Fitting a nanobody to dihydroneopterin aldolase

How does a binder hold a largely helical surface where aromatic rings lie among acidic and basic side chains? Covering the rings sheds water favorably, but covering a charge is costly unless it finds a partner. This is the problem posed by our target, dihydroneopterin aldolase from Betaproteobacteria.

Target sequence: MSVRMIARGIAVEMYVGIRDFEYQTPQTVIVNVEAEAALAYRPRDIGECLDYTRMCDFVHAWKDRPHTELVETLLFDVVEFCFADARVTRVDVEILKPTVIAQADAVGVGMRVTRADYQQLRVNRSAT

Starting nanobody, 122 residues: QVQLVESGGGLVQAGGSLRLSCAASGLDFEYYSLGWFRQAPGKEREFVAAISFVDDTDYADSVKGRFTISRDNSKNTQYLQMNSLKPEDTAVYYCAASGSSSLRLERDYGYWGQGTQVTVSS

Computed backbone of the complex, before any changes:
Amino acid sequence: MSVRMIARGIAVEMYVGIRDFEYQTPQTVIVNVEAEAALAYRPRDIGECLDYTRMCDFVHAWKDRPHTELVETLLFDVVEFCFADARVTRVDVEILKPTVIAQADAVGVGMRVTRADYQQLRVNRSAT
Amino acid sequence: QVQLVESGGGLVQAGGSLRLSCAASGLDFEYYSLGWFRQAPGKEREFVAAISFVDDTDYADSVKGRFTISRDNSKNTQYLQMNSLKPEDTAVYYCAASGSSSLRLERDYGYWGQGTQVTVSS
Repeated sequence: MSVRMIARGIAVEMYVGIRDFEYQTPQTVIVNVEAEAALAYRPRDIGECLDYTRMCDFVHAWKDRPHTELVETLLFDVVEFCFADARVTRVDVEILKPTVIAQADAVGVGMRVTRADYQQLRVNRSAT
Repeated sequence: QVQLVESGGGLVQAGGSLRLSCAASGLDFEYYSLGWFRQAPGKEREFVAAISFVDDTDYADSVKGRFTISRDNSKNTQYLQMNSLKPEDTAVYYCAASGSSSLRLERDYGYWGQGTQVTVSS
């Protein structure tokens, strides 16, 4: 049996991107995340389930960040936050900027990460 | 609204130990990376130690092996255990909190305490 924590449309105002105008004005960043966990029994209260409120609070703390040049940095942070819960086996995350590009409503990046992938990512980051 | 308050500073002989604490109000440390900086008279504030929002730690070379950063999110408090203190560790120590994953620079931190004096006599 598995359960998925789903949080979509988490919005935060922050400075992000590498273009000159992006250093001058904060942008709305949208986070969509899904964390999957294996559960050995039927959950009966919020303390036994993945807590989407903690995910929202984590993203809202990004308002206090200095300028973030690469959105990919934010992807890795969400992945790390989710996998800090040992029950989590898979994370799907995407991070979008509502766009100033006329051809798209939003642009962004996403990752799908298993715990095995995460363990390899941790090894690689420690080696650098 | 947001306040970080350091405590535990004081006078100690070289080779001694001291534990600094920093308690927060108006901010939930659980979602932040935390740090300690210090400033000796006439010098710029310098990085000492940091602990990330997932408890990864980082230390300045000058304190590595002697200082330990930790936190207790249930008490909304972070700590700096300082062992084998040297006269060159004499400084005002500042607690800081960041919503960032980059932790070595003053500009990475949005919230700061008022500082606590640590004096190490020879």

Every structure and every effect on binding here is computed, not measured. Residues are numbered sequentially along each chain, without an antibody numbering scheme. All mutations are in the nanobody's binding loops, CDR1 to CDR3, and each trial is compared with the parent sequence, the best design so far.

1. Would S102G and G110A, at two CDR3 positions with no steady target contact, disrupt binding? No, predicted binding is greatly enhanced, and both mutations enter the parent sequence. Gly102 still has no partner, but Ala110 packs against the target's Asp64. The binder's Phe53 also gains contact with target Glu80, while its Ser101 loses a hydrogen bond to Asp77. Moving the flexible glycine may help the loop settle, though neither mutation can be credited alone.

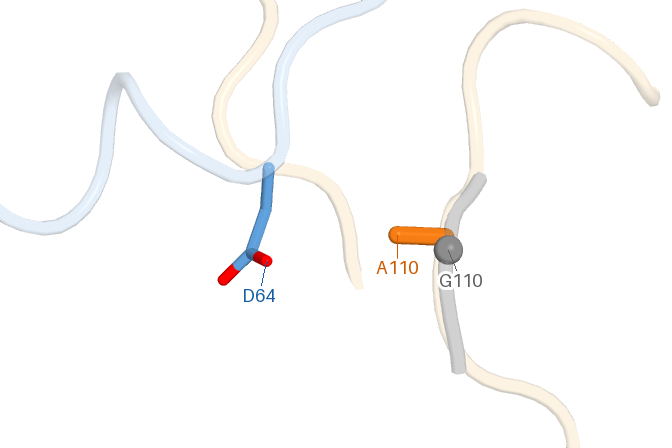
G110A beside target Asp64, with the old side chain in gray, the new one in orange and the target in blue. Dashes in these pictures mark polar contacts in a single prediction; the text goes by what most predictions agree on, which may be fewer bonds.

2. In CDR3, Ser100 grazes the target's Arg65 and Pro66, and Ser101 grazes Arg65, Thr73 and Asp77. Does the variant with S100Y and S101Q represent an improvement? No, the model predicts a regression. Tyr100 packs on Arg65 and Pro66, and Gln101 hydrogen-bonds to Glu80, but the binder's Phe53 loses its own contact with Glu80. The added bulk may make new contacts at the expense of the neighboring fit.

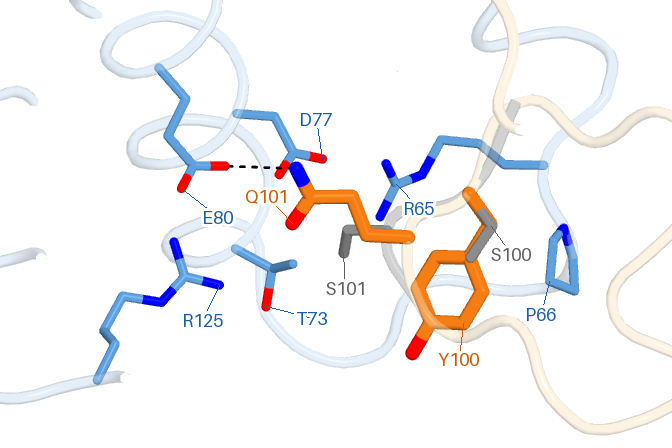
S100Y and S101Q near target Arg65, Pro66, Thr73, Asp77 and Glu80.

3. Would E30D, Y32F and Y111K strengthen the grip? In CDR1, Glu30 forms a salt bridge with the target's Arg54, and Tyr32 packs on Ala61 and Asp64. Tyr32 and CDR3's Tyr111 both hydrogen-bond to Asp64, and Tyr111 packs on it too. The predicted grip weakens. Asp30 keeps the salt bridge and Phe32 keeps the packing, but both hydrogen bonds go, Lys111 scarcely reaches Asp64, and Ala110 loses contact with it. Uncovering this target aspartate is a plausible cause.

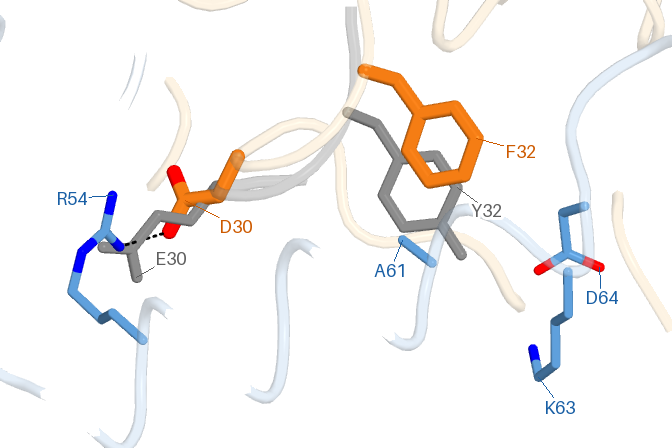
Y32F and E30D with target Arg54, Ala61 and Asp64.

4. Tyr31 in CDR1 lies against the target's Arg54, Asp57, Phe58 and Phe81, hydrogen-bonding to Asp57. In CDR2, Val54 packs on target Glu80, while Asp56 sits near that like charge and pairs with Arg122. Do Y31F, V54I and D56S leave the target bound more firmly? No, less firmly, by prediction. Phe31 and Ile54 preserve the packing, but the bond to Asp57 disappears and Ser56 finds no steady partner. The lost polar contacts may matter, although the three effects cannot be separated.

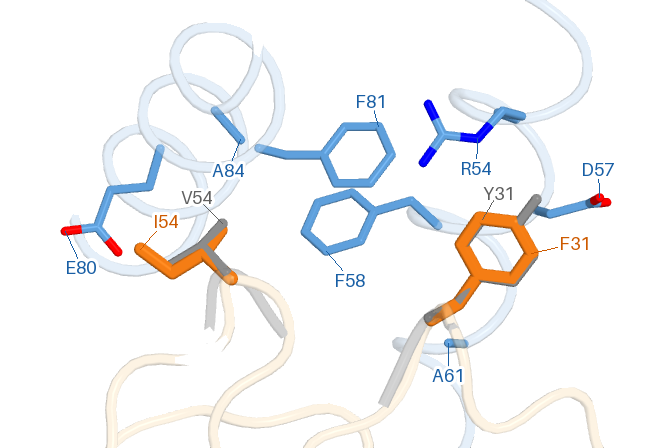
Y31F and V54I with target Arg54, Asp57, Phe58, Glu80 and Phe81.

5. What would you expect from R107W, at a CDR3 arginine that only brushes the target's Pro66? Probably weaker engagement, the model says. Trp107 brushes Pro66 just as lightly, so the contacts do not explain the loss. A large hydrophobic ring offers little when it has almost nothing to lie against.

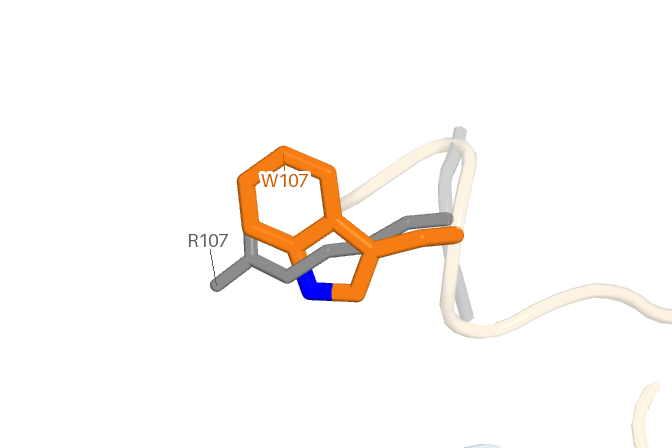
R107W, with no target residue close enough to be drawn.

6. Phe53 in CDR2 packs against the target's Phe58, Asp77, Glu80 and Phe81. Would F53Y disrupt binding? Yes, predicted binding suffers. Tyr53 hydrogen-bonds to both Asp77 and Glu80 and retains most of the packing, though not that on Glu80. Since only a hydroxyl has been added, we can infer that its bonds fail to repay the cost of shedding water or shifting the ring.

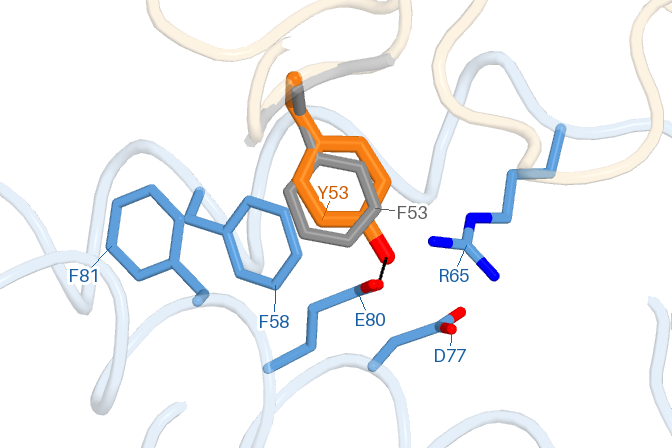
F53Y among target Phe58, Asp77, Glu80 and Phe81.

7. Is Y32H an improvement, given that Tyr32 packs on the target's Ala61 and Asp64 and hydrogen-bonds to the latter? Yes, it is a predicted improvement, and it joins the parent sequence. His32 keeps the packing without the hydrogen bond. The binder's Leu27, Val54 and Ser101 now pack on target Asp64, Ala84 and Thr73, respectively. Meanwhile Tyr31 loses its packing on Arg54, Ala110 its packing on Asp64, and Gly99 its backbone bond to Arg65. The smaller ring seems to let the whole binder sit differently.

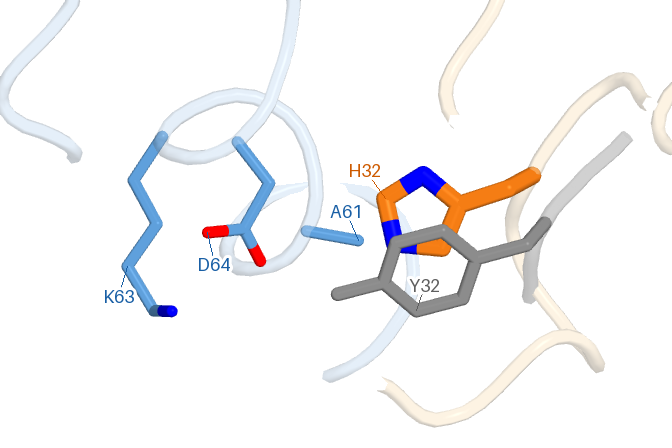
Y32H beside target Ala61 and Asp64.

8. Would F53M, S98G and Y111N tighten the hold? Phe53 spans the target's Phe58, Asp77, Glu80 and Phe81, Ser98 in CDR3 skims Asp64, Arg65 and Pro66, and Tyr111 packs on and bonds to Asp64. The modelled hold becomes far weaker. Met53 retains only Phe58, Gly98 skims Arg65 and Pro66, and Asn111 bonds to the backbone of Asp64. The binder's Leu27, His32 and Val54 each lose a contact, despite gains by Tyr31 and Ser100. Removing two aromatic rings probably costs more than the new contacts return.

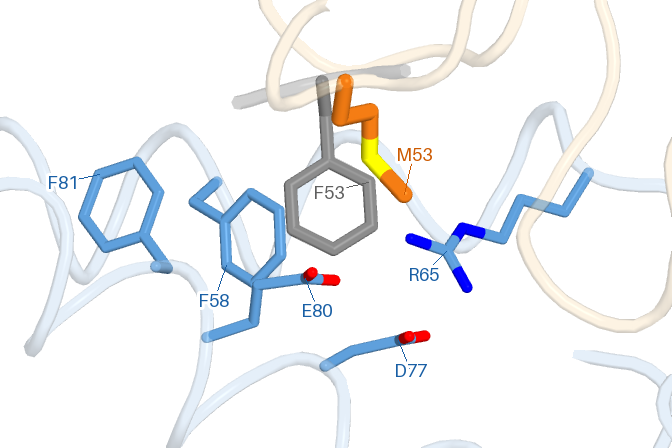
F53M with target Phe58, Asp77, Glu80 and Phe81.

9. Glu30 and Asp56 form salt bridges with the target's Arg54 and Arg122, and Tyr111 bonds to and packs on Asp64. Do you think E30Q, D56N and Y111F leave the target more firmly bound? No, about as firmly in the model, and the parent sequence stands. Gln30 hydrogen-bonds to Arg54, Asn56 trades its salt bridge and its repulsion from Glu80 for a hydrogen bond to Glu80, and Phe111 still packs on Asp64. The two charges and the hydroxyl look dispensable, unless gains and losses are cancelling.

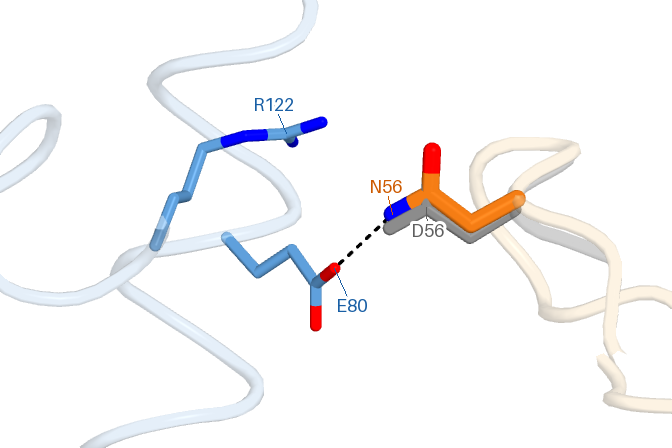
D56N near target Glu80 and Arg122.

10. His32 rests on the target's Ala61 and Asp64, Ser100 on Pro66, and Ser101 on Thr73. What follows for engagement from H32N, S100D and S101T? It is predicted to be much weaker. Thr101 keeps Thr73, but Asn32 hardly touches Ala61 and leaves Asp64, while Asp100 only grazes Arg65 through Thr68 and Thr73. Two packing positions are given up, and the new carboxylate gains no salt bridge; either could contribute.

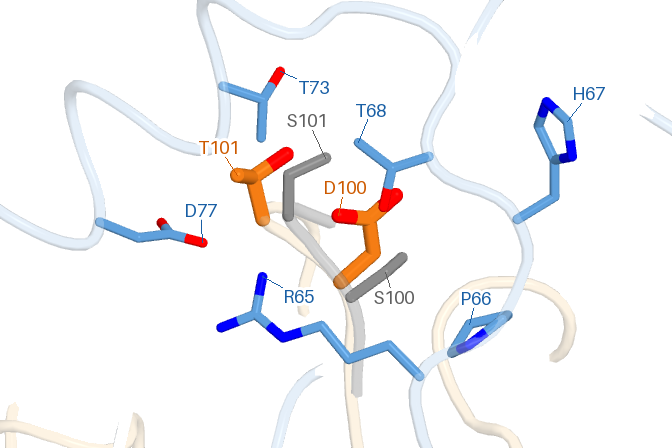
S100D and S101T near target Arg65, Pro66, His67, Thr68 and Thr73.

11. Would F53L and Y111R disrupt binding, replacing one ring on the target's Phe58, Asp77, Glu80 and Phe81 and another on Asp64? Yes, the predicted disruption is severe. Arg111 makes a salt bridge with Asp64 and the binder's Ala110 reaches Arg65, but Leu53, like methionine before it, touches only Phe58. Hydrophobicity alone appears insufficient here, and a charge pair does not make up for the two missing rings.

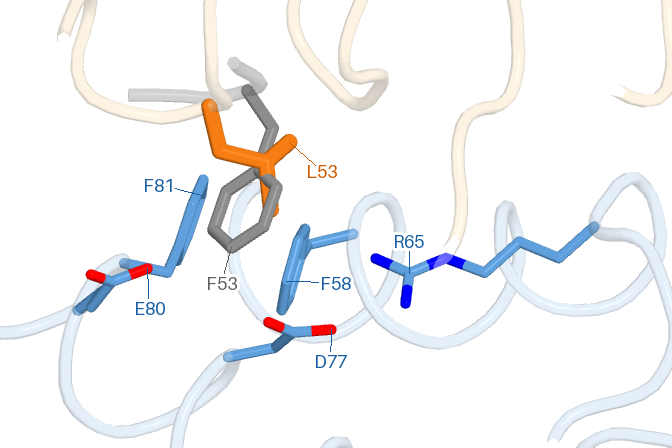
F53L among target Phe58, Asp77, Glu80 and Phe81.

12. His32 packs on the target's Ala61 and Asp64, the binder's Asp58 in CDR2 has no steady partner, and Ser101 packs on Thr73. Do H32K, D58E and S101H make an improvement? Yes, predicted binding improves, and all three pass into the parent sequence. Lys32 keeps the packing and adds a salt bridge to Asp64. His101 packs on Thr73 and Asp77 and hydrogen-bonds to Asp77, while Glu58 stays out of steady contact. Partnering two target acids without giving up packing is the likely benefit, though no mutation is tested alone.

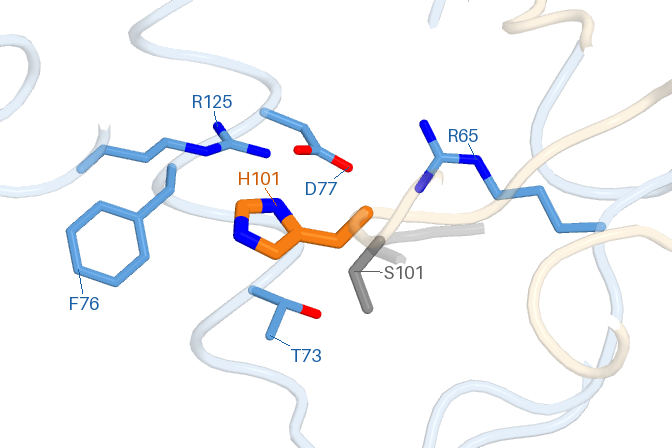
S101H near target Arg65, Thr73, Phe76 and Asp77.

13. Would Y31L, V54I and H101M strengthen the grip? Tyr31 covers the target's Arg54, Asp57, Phe58 and Phe81, Val54 meets Glu80, Phe81 and Ala84, and His101 holds Thr73 and Asp77. The computed grip is weaker. Leu31 and Ile54 keep the same partners, but Met101 abandons Asp77 and only skims Thr73, and the binder's Ser100 shifts from Pro66 to Arg65. Losing the histidine's contacts is the most visible suspect, yet V54I with a replacement of Tyr31 also featured in the decline in trial 4.

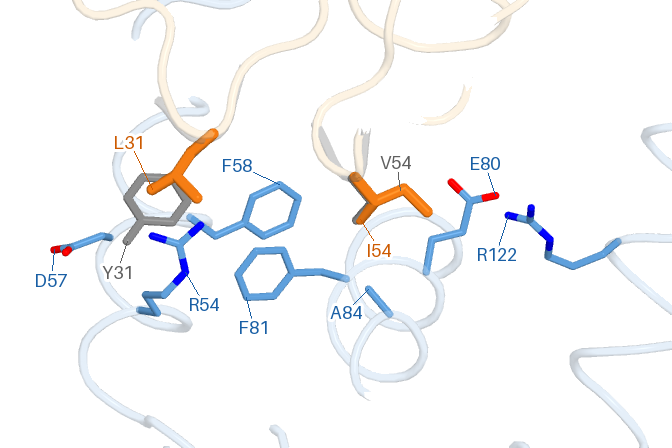
Y31L and V54I with target Arg54, Asp57, Phe58, Glu80, Phe81 and Ala84.

14. Phe53 still lies across the target's Phe58, Asp77, Glu80 and Phe81, and Ser98 now packs on Asp64. Do F53N and S98Y leave the target held more firmly? No, far less firmly by prediction, and the model cannot place the binder with confidence. We therefore have no new contacts to interpret. A small amide may fail to cover the target's rings, or tyrosine may crowd the space that serine occupied.

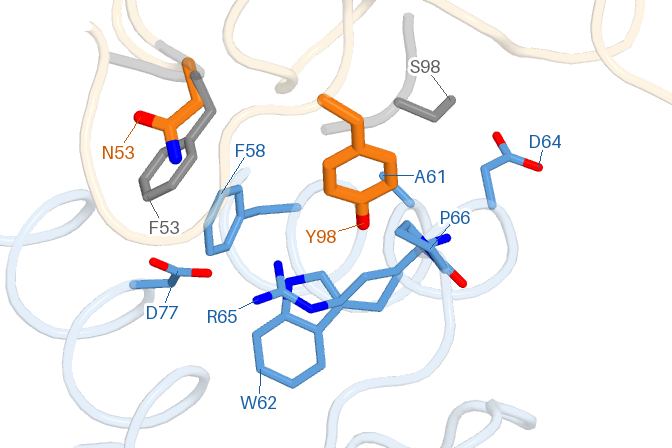
S98Y and F53N with target Phe58, Asp64, Arg65, Pro66 and Asp77.

15. What do you predict for L27I and F53L, where Leu27 in CDR1 touches the target's Asp64 and Phe53 covers Phe58, Asp77, Glu80 and Phe81? Engagement is expected to be far weaker, and no reliable bound arrangement emerges. The isoleucine may contribute, but F53L also accompanied the large loss in trial 11, which points toward the missing ring.

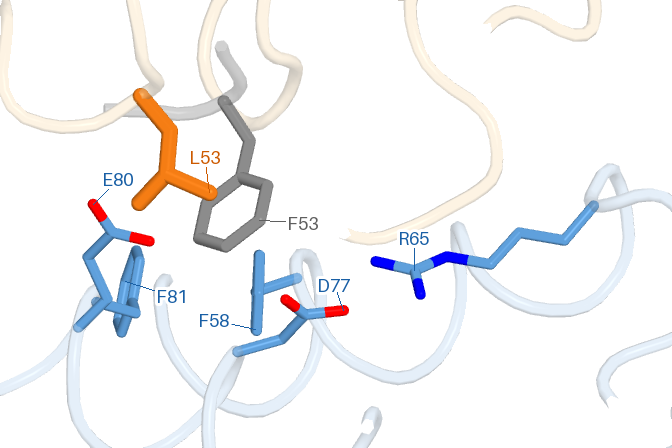
F53L shown with target Phe58, Asp77, Glu80 and Phe81.

The best design overall comes from trial 12 and differs from the start by Y32K, D58E, S101H, S102G and G110A. Its interface is confidently modelled, and its predicted binding is far better than that of the starting nanobody.

Final sequence: QVQLVESGGGLVQAGGSLRLSCAASGLDFEYKSLGWFRQAPGKEREFVAAISFVDDTEYADSVKGRFTISRDNSKNTQYLQMNSLKPEDTAVYYCAASGSHGLRLERDYAYWGQGTQVTVSS

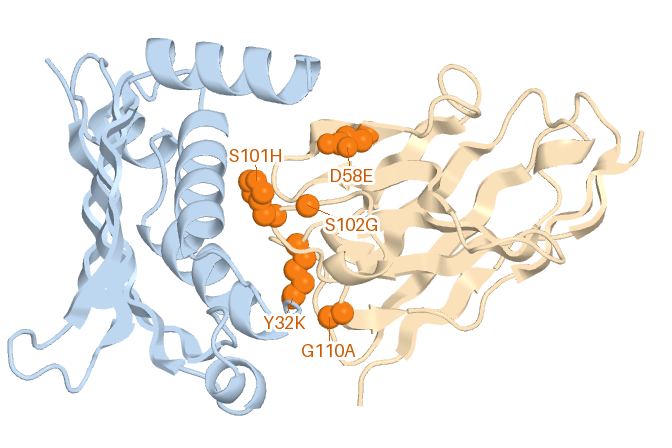
The final complex, with the target in pale blue, the binder in pale orange and the side chains that differ from the start as orange spheres.

So what does this target want? The predictions favor phenylalanine at binder position 53, across the target's Phe58, Asp77, Glu80 and Phe81. Every variant replacing it fares worse, although only tyrosine is tested alone. They also favor keeping Tyr31 and Val54 on the same patch.

Around target Asp64, the predictions favor Leu27 and Ser98 for packing, an aromatic ring at 111, and a side chain at 32 that both packs and suits an acid, such as histidine or, in the best design, lysine. In CDR3 they favor His101 against target Thr73 and Asp77, a small serine at 100 beside Pro66, and the pair Gly102 and Ala110, whose benefit may be indirect. The acids at binder positions 30 and 56 appear replaceable by amides.

The changes to avoid, by these predictions, are aliphatic or polar substitutes for Phe53, tryptophan at the outlying position 107, and new hydrogen bonds or salt bridges bought at the price of existing packing.